The target is the bacterial ribonuclease VapC: MRVVFDTNVLVAALVFPGGQGEAALRRIIEERDELVLSRPILDELLGVLARKFSRDAEELAHVAVFLGELAITVRPGRRLKVLKDDPDNRVLECAVAGRAHAIVTGDRALLALGEFRGVRVVSLRDYLGV

The starting binder is a nanobody (VHH): EVKLVESGGGLVQPGGSLRLSCAASGFSFPLMPLAWYRQTPGKQRDLVADITPTGSTNYGDSVKGRFTISRDNTKNTVYLQMNSLKPEDTAVYYCTARRLFSPGPGDGYYSWGQGTQVTVSS

Predicted structure:
């Protein structure tokens, strides 16, 4: 199925080995599911990695190449204002633009939606079946 | 920490075949780019082959068509199938894994094995 990972899931997958984020990304690498990505999500991820995890330009470039090869990149057409936290709206836009089946997130506001325009919102645990 | 152990080296006649293995432990193998390098005495390490997490491969010009890199994420192992071996393939072969990020300040991005000797001689 086609899935969108929120920024925090991507951070967990790339920064913290052995966790549920990595297990989720492994499903994409093993071609069990298809990752849908957008430029706003990538930009937010790279910003968090630079500011919060002190990653340098070379490391950020490697992340961008890695995800660009791994994911299907879409260009959302419309800005949404569904949630108060604007980065969460970028996740919804990506999911709609990519015709995703699910959004994988730990964010309570996103999870509280349950579903958005036919896209299920699921936790990492539920996505992994644990 | 990442630990890499090469095996499968040895003595082989020209035209022969060997399969090198590199077993990894202590890290998230499926997320790492992997490579084989080789080194002859007095020379720099040369890239033999590399493979991305998504399975894309690249080969050094001198081994294209003769060597095949592959990975098995369920066994945390990278392989190098070496066919049509030549005396110039004689070298110590090293596997390496590149992390996307350094594990901490002052740590490198690459983990290297200890190497395995391949000797092609009649």
């Amino acid at each position: 199925m086609r899935v969108v990972f929120d920024t925090n899931v991507l951070v967990a997958a790339l920064v913290f080995p052995g966790g549920q984020g990595e297990a989720a990304l492994r499903r994409i690498i093993e071609e069990r599911d298809e990752l849908v990505l957008s430029r706003p999500i990538l930009d937010e991820l790279l910003g968090v990695l630079a500011r919060k995890f002190s990653r340098d330009a070379e490391e950020l470039a490697h992340v961008a190449v890695f995800l660009g090869e791994l994911a299907i990149t879409v260009r959302p057409g419309r800005r949404l204002k569904v949630l108060k936290d604007d980065p969460d709206n970028r996740v919804l836009e990506c999911a709609v633009a990519g015709r995703a089946h699910a959004i994988v997130t730990g964010d309570r506001a996103l999870l509280a939606l349950g579903e958005f325009r036919g896209v299920r919102v699921v936790s990492l645990r539920d996505y992994l079946g644990v | 920490e990442v630990k890499l152990v090469e095996s499968g080296g040895g003595l082989v006649q020209p035209g022969g075949s060997l399969r090198l293995s590199c077993a990894a432990s202590g890290f998230s193998f499926p997320l790492m780019p992997l490579a084989w390098y080789r080194q002859t005495p007095g020379k720099q390490r040369d890239l033999v082959a590399d493979i991305t997490p998504t399975g894309s491969t690249n080969y050094g010009d001198s081994v294209k068509g003769r060597f095949t890199i592959s990975r098995d994420n369920t066994k945390n192992t990278v392989y190098l199938q070496m066919n049509s071996l030549k005396p110039e393939d004689t070298a110590v072969y090293y596997c390496t894994a590149r992390r996307l990020f350094s594990p901490g300040p002052g740590d490198g991005y690459y983990s290297w094995g200890q190497g395995t000797q391949v000797t092609v001689s009649s």

The site on the target is mostly helical. It combines hydrophobic residues, including L14, V15, L25, I29, L49, F53, V63, F66 and L70, with polar ones such as E22, R26, E59, H62 and E69, and takes in a loop at P17 and G18. Numbering is sequential along each chain and follows no antibody scheme. All structures and outcomes described here are computed predictions that no experiment has verified.

## Round 1: P33D and T54V

The binder receives P33D in CDR1 and T54V in CDR2. The starting design has no reliable pose, so its contacts are unknown. The variant is expected to be a stronger binder and becomes the parent sequence. D33 hydrogen-bonds to target H62, and V54 packs against target L70. Both pairings make chemical sense, and either could account for the gain.

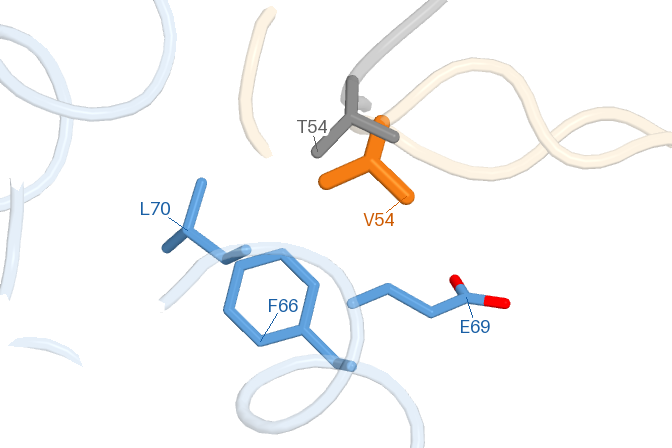
T54V beside target F66, E69 and L70, with the old side chain gray, the new one orange and target residues blue. The close-ups each come from a single predicted structure, whose polar contacts are dashed; the text follows the consensus of the predictions, so the two can differ.

## Round 2: S56H and L100H

Binder S56 in CDR2 grazes target E69, while L100 in CDR3 rests against target L14, H62 and F66. With histidine at both positions, the modelled interaction gets weaker, and the parent sequence is kept. The variant cannot be placed with confidence. A polar ring may suit the largely hydrophobic surroundings of position 100 poorly, although S56H could also contribute.

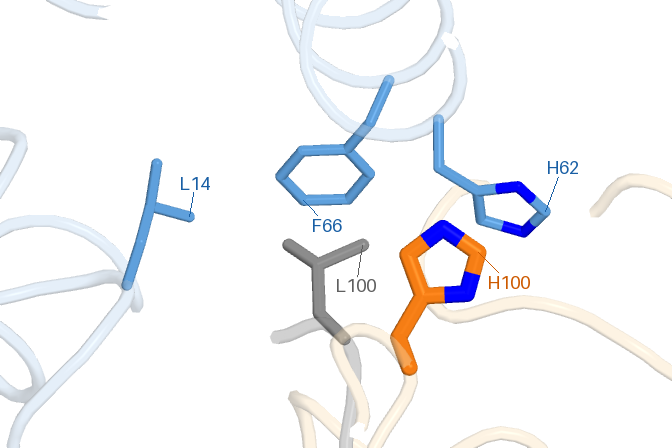
L100H with target L14, H62 and F66.

## Round 3: P53M and L100N

In CDR2, binder P53 lies against target F66, which L100 also touches along with target L14 and H62. The result is a large predicted loss, and no dependable pose emerges. Asparagine probably gives up nonpolar packing, and removing proline may loosen CDR2, but the two effects cannot be separated.

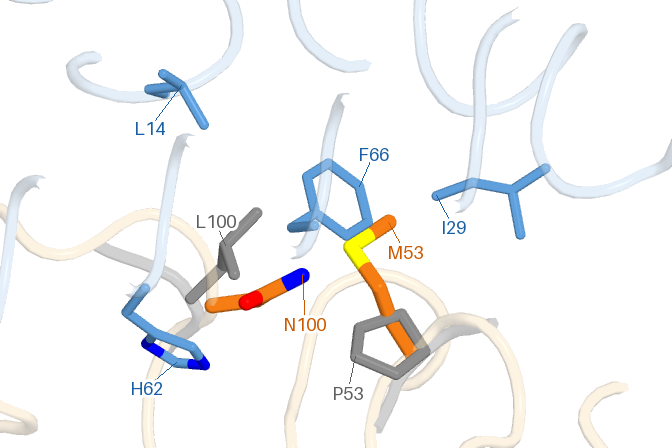
L100N and P53M, overlaid on the parent's pose, with target L14, I29, H62 and F66.

## Round 4: S56E and G104I

Both replaced residues make only glancing contact, S56 with target E69 and G104, in CDR3, with target R55. This variant is expected to be a weaker binder. Its pose is uncertain, and such faint contacts explain little. Glutamate might repel target E69, or isoleucine might restrict a turn that glycine allows.

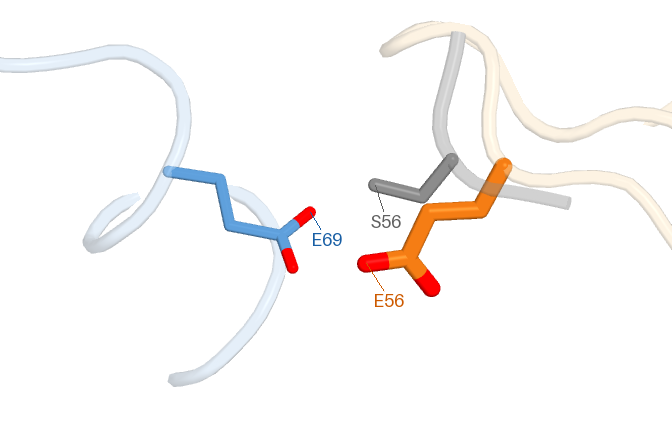
S56E next to target E69.

## Round 5: R99S and P103I

Within CDR3, binder R99 leans on target P17, and the backbone of binder P103 hydrogen-bonds to target R55. The modelled interaction gets much weaker, leaving no trustworthy pose. Serine may be too short to reach P17, and losing proline may alter the shape of the loop.

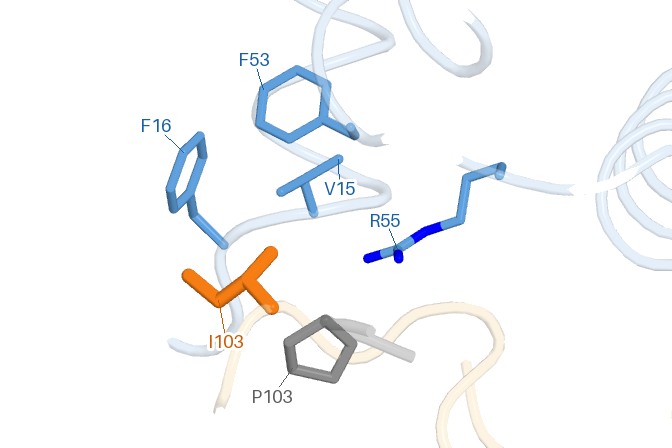
P103I with target V15, F16, F53 and R55.

## Round 6: R99Y

Here the only residue replaced is binder R99, the partner of target P17. The substitution brings a predicted loss, and the new contacts cannot be assigned. Since tyrosine is also large, bulk alone seems insufficient, and arginine's flexible reach or positive charge may matter.

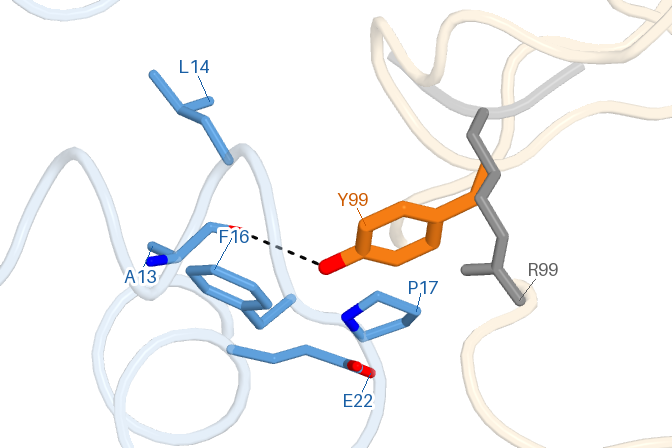
R99Y among target A13, L14, F16, P17 and E22.

## Round 7: F101W and S102L

Binder F101 in CDR3 nestles among target L14, V15, L49, R55 and V63, and its neighbor S102 makes a backbone hydrogen bond to target R55. A weaker binder is expected, with no well-defined pose. Tryptophan may be too large for this pocket, or leucine may disturb the adjoining backbone.

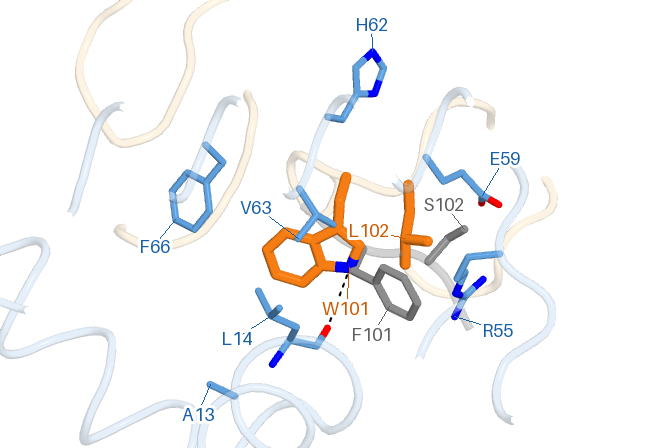
F101W and S102L with target A13, L14, R55, E59, H62, V63 and F66.

## Round 8: L31K and S56H

Binder L31 in CDR1 sits against target E22, L25 and I29, whereas S56 only brushes target E69. The modelled interaction gets weaker, and the pose becomes unclear. Despite the nearby glutamate, lysine's charge probably fits poorly against L25 and I29, though the effect of S56H is not isolated.

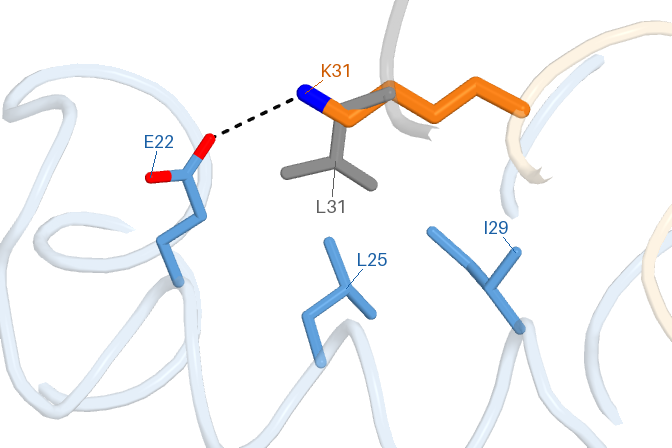
L31K facing target E22, L25 and I29.

## Round 9: S28R and R98M

In CDR1, binder S28 hydrogen-bonds to target E22, and in CDR3, R98 just reaches target H62. The pair gives a large predicted loss, with no interpretable contacts. Arginine could attract E22 in principle, but it may not fit where serine does. Alternatively, R98 may help support CDR3.

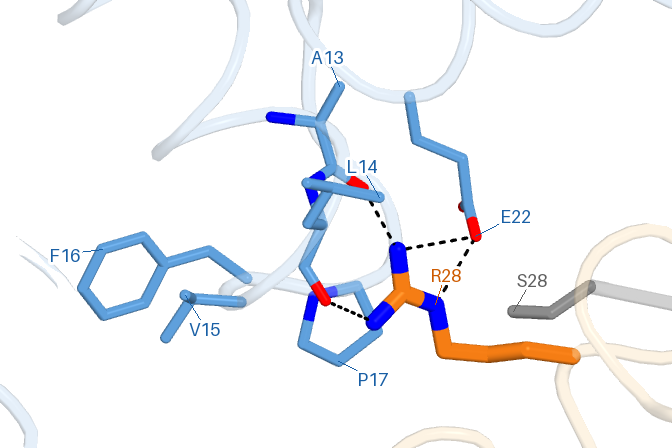
S28R with target A13, L14, V15, F16, P17 and E22.

## Round 10: P103G and G104D

These CDR3 neighbors both meet target R55, P103 through a backbone hydrogen bond and G104 only marginally. The variant is expected to be a much weaker binder and has no settled pose. Exchanging rigid proline for glycine, and glycine for a charged residue, plausibly changes the conformations that the loop prefers.

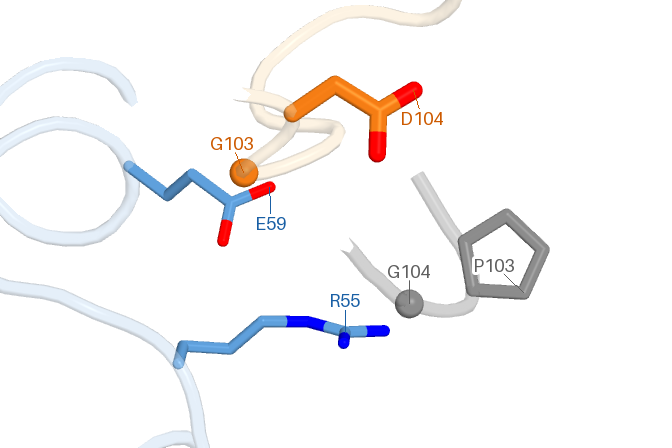
P103G and G104D, overlaid on the parent's pose, with target R55 and E59.

## Round 11: L100I

The parent sequence is still that of round 1, in which binder L100 contacts target L14, H62 and F66. Isoleucine yields a predicted gain and is carried forward. I100 retains those partners and adds target V63, suggesting that its branching fits the hydrophobic patch better. Elsewhere, binder F27 gains a backbone hydrogen bond to target R26, and binder F101 loses contact with target L14.

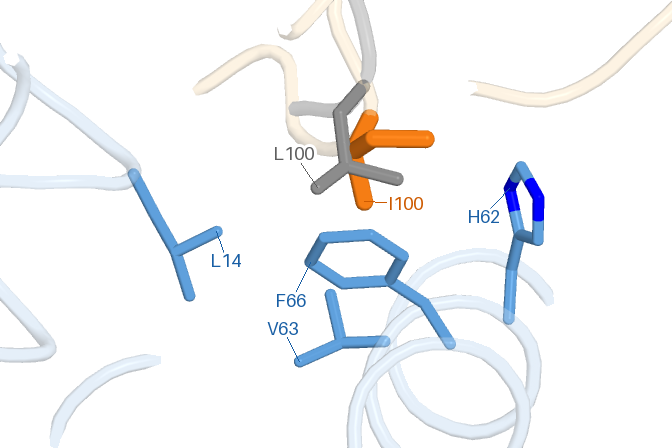
L100I with target L14, H62, V63 and F66.

## Round 12: V54P and F101T

In the new parent sequence, binder V54 touches target F66, E69 and L70, and binder F101 lies among target V15, L49, F53 and V63. The modelled interaction gets far weaker, and no reliable placement remains. Small, polar threonine probably underfills the pocket, while proline may distort CDR2.

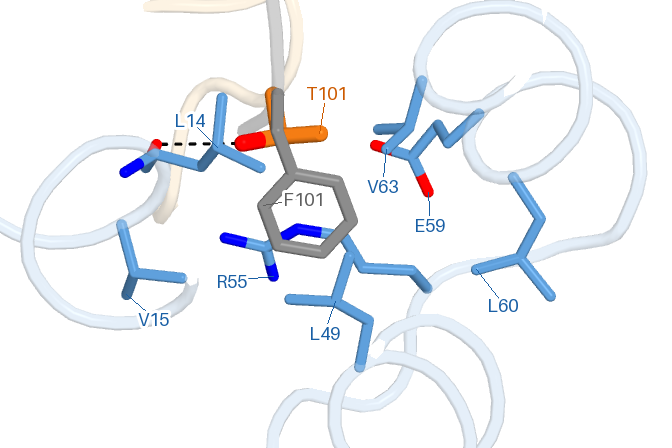
F101T with target L14, V15, L49, R55, E59, L60 and V63.

## Round 13: P103V

Binder P103 now rests on target F53. Replacing it with valine causes a large predicted loss. V103 contacts target V15 instead, and binder F101 trades target F53 for L14. Binder F27 loses target G18, while binder R99 gains a hydrogen bond to the backbone of target A13. These exchanges do not readily explain so large an effect, but proline may hold CDR3 in a shape suited to the site.

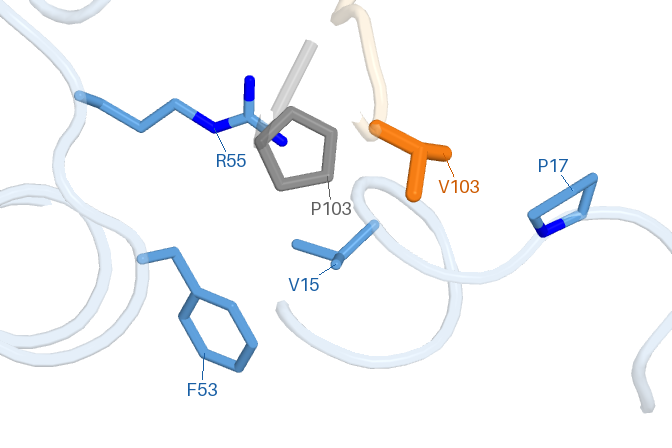
P103V with target V15, P17, F53 and R55.

## Round 14: L31D

Aspartate replaces the CDR1 leucine that meets target E22, L25 and I29. A much weaker binder is expected, and its pose is unresolved. The short acidic side chain likely sacrifices hydrophobic packing while bringing a like charge near E22.

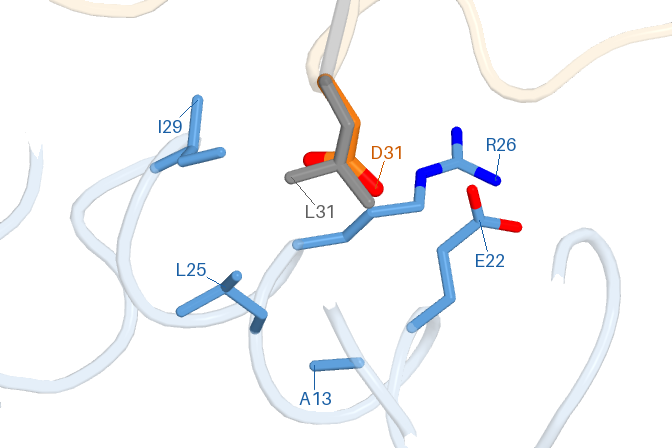
L31D, overlaid on the parent's pose, with target A13, E22, L25, R26 and I29.

## Round 15: F27Y

Binder F27 in CDR1 contacts target G18 and E22 and makes a backbone hydrogen bond to target R26. With tyrosine, the modelled interaction is essentially unchanged, so the parent sequence stays. Y27 lies against target P17 and G18, and binder F101 regains target L14. The bond to R26 disappears and so seems dispensable.

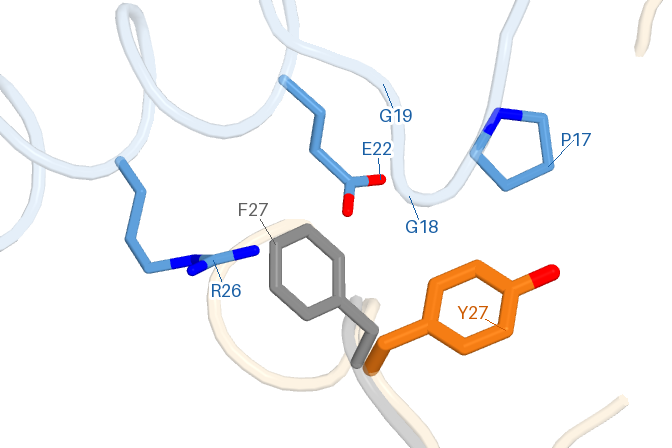
F27Y with target P17, G18, G19, E22 and R26.

## Round 16: F27H and F101M

Two binder phenylalanines change: F27, beside target G18, E22 and R26, and F101, among target V15, L49, F53 and V63. Predicted binding is about the same, and neither substitution is retained. H27 makes no persistent contact, while M101 reaches target L14, L49 and R55. Binder R98 and S102 gain hydrogen bonds to target H62 and E59, respectively. Flexible, nonpolar methionine may stand in for the ring, or the new bonds may offset a cost.

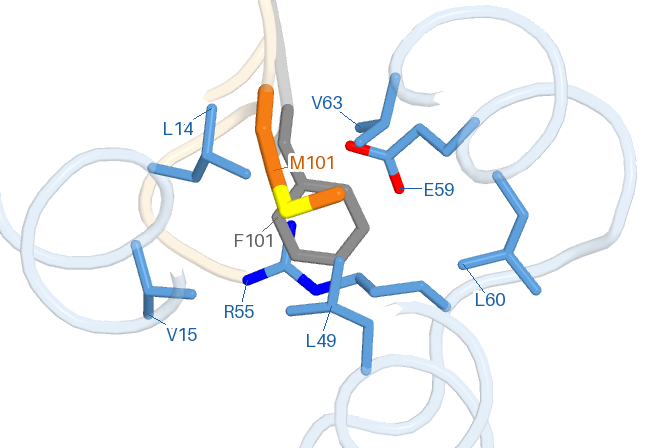
F101M with target L14, V15, L49, R55, E59, L60 and V63.

## Round 17: P30I and P105R

Binder P30 in CDR1 contacts target R26, and P105 in CDR3 skims target R55. Together the substitutions give a large predicted gain, and both are kept. I30 spans target R26 and I29, while R105 only grazes target E59. Target H62 gains packing from binder R98 and a hydrogen bond with the backbone of binder I100. The hydrogen bonds from binder F27 to target R26 and from binder S56 to target E69 are lost. Broader hydrophobic contact and a positive charge near an acidic patch are both plausible causes.

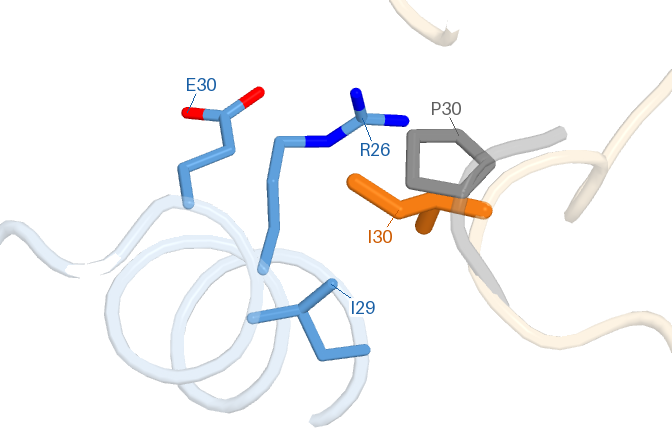
P30I with target R26, I29 and E30.

## The final design

The best design overall carries P30I, P33D, T54V, L100I and P105R. It has a confidently modelled interface and is expected to be a far stronger binder than the start.

Its sequence is: EVKLVESGGGLVQPGGSLRLSCAASGFSFILMDLAWYRQTPGKQRDLVADITPVGSTNYGDSVKGRFTISRDNTKNTVYLQMNSLKPEDTAVYYCTARRIFSPGRGDGYYSWGQGTQVTVSS

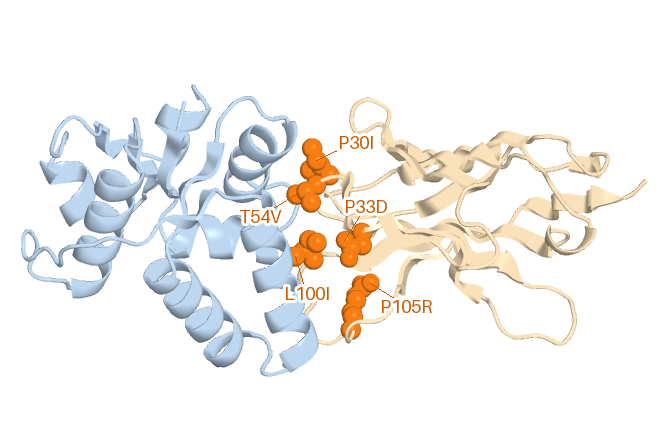
The final complex, with the target pale blue, the binder pale orange and side chains that differ from the start as orange spheres.

## What the target wants

The predictions favor hydrophobic side chains of the right size against the target's helices. In CDR3, isoleucine at 100 covers target L14, V63 and F66, and phenylalanine at 101 occupies the pocket around target V15, L49 and F53, with methionine a possible alternative. In CDR1, I30 and L31 meet target I29 and its neighbors. In CDR2, P53 and V54 cover target F66 and L70.

Around this core, the predictions favor short polar residues, with binder S28 bonding to target E22 and binder D33 to target H62. They also favor arginine at 99 and proline at 103, whereas binder position 27 appears tolerant.

The clearest things to avoid in the binder are aspartate at 31, tyrosine at 99 and replacement of P103. Paired substitutions argue less firmly against lysine at 31, a long side chain at 28, polar residues at 100, and either a small polar residue or a larger ring at 101.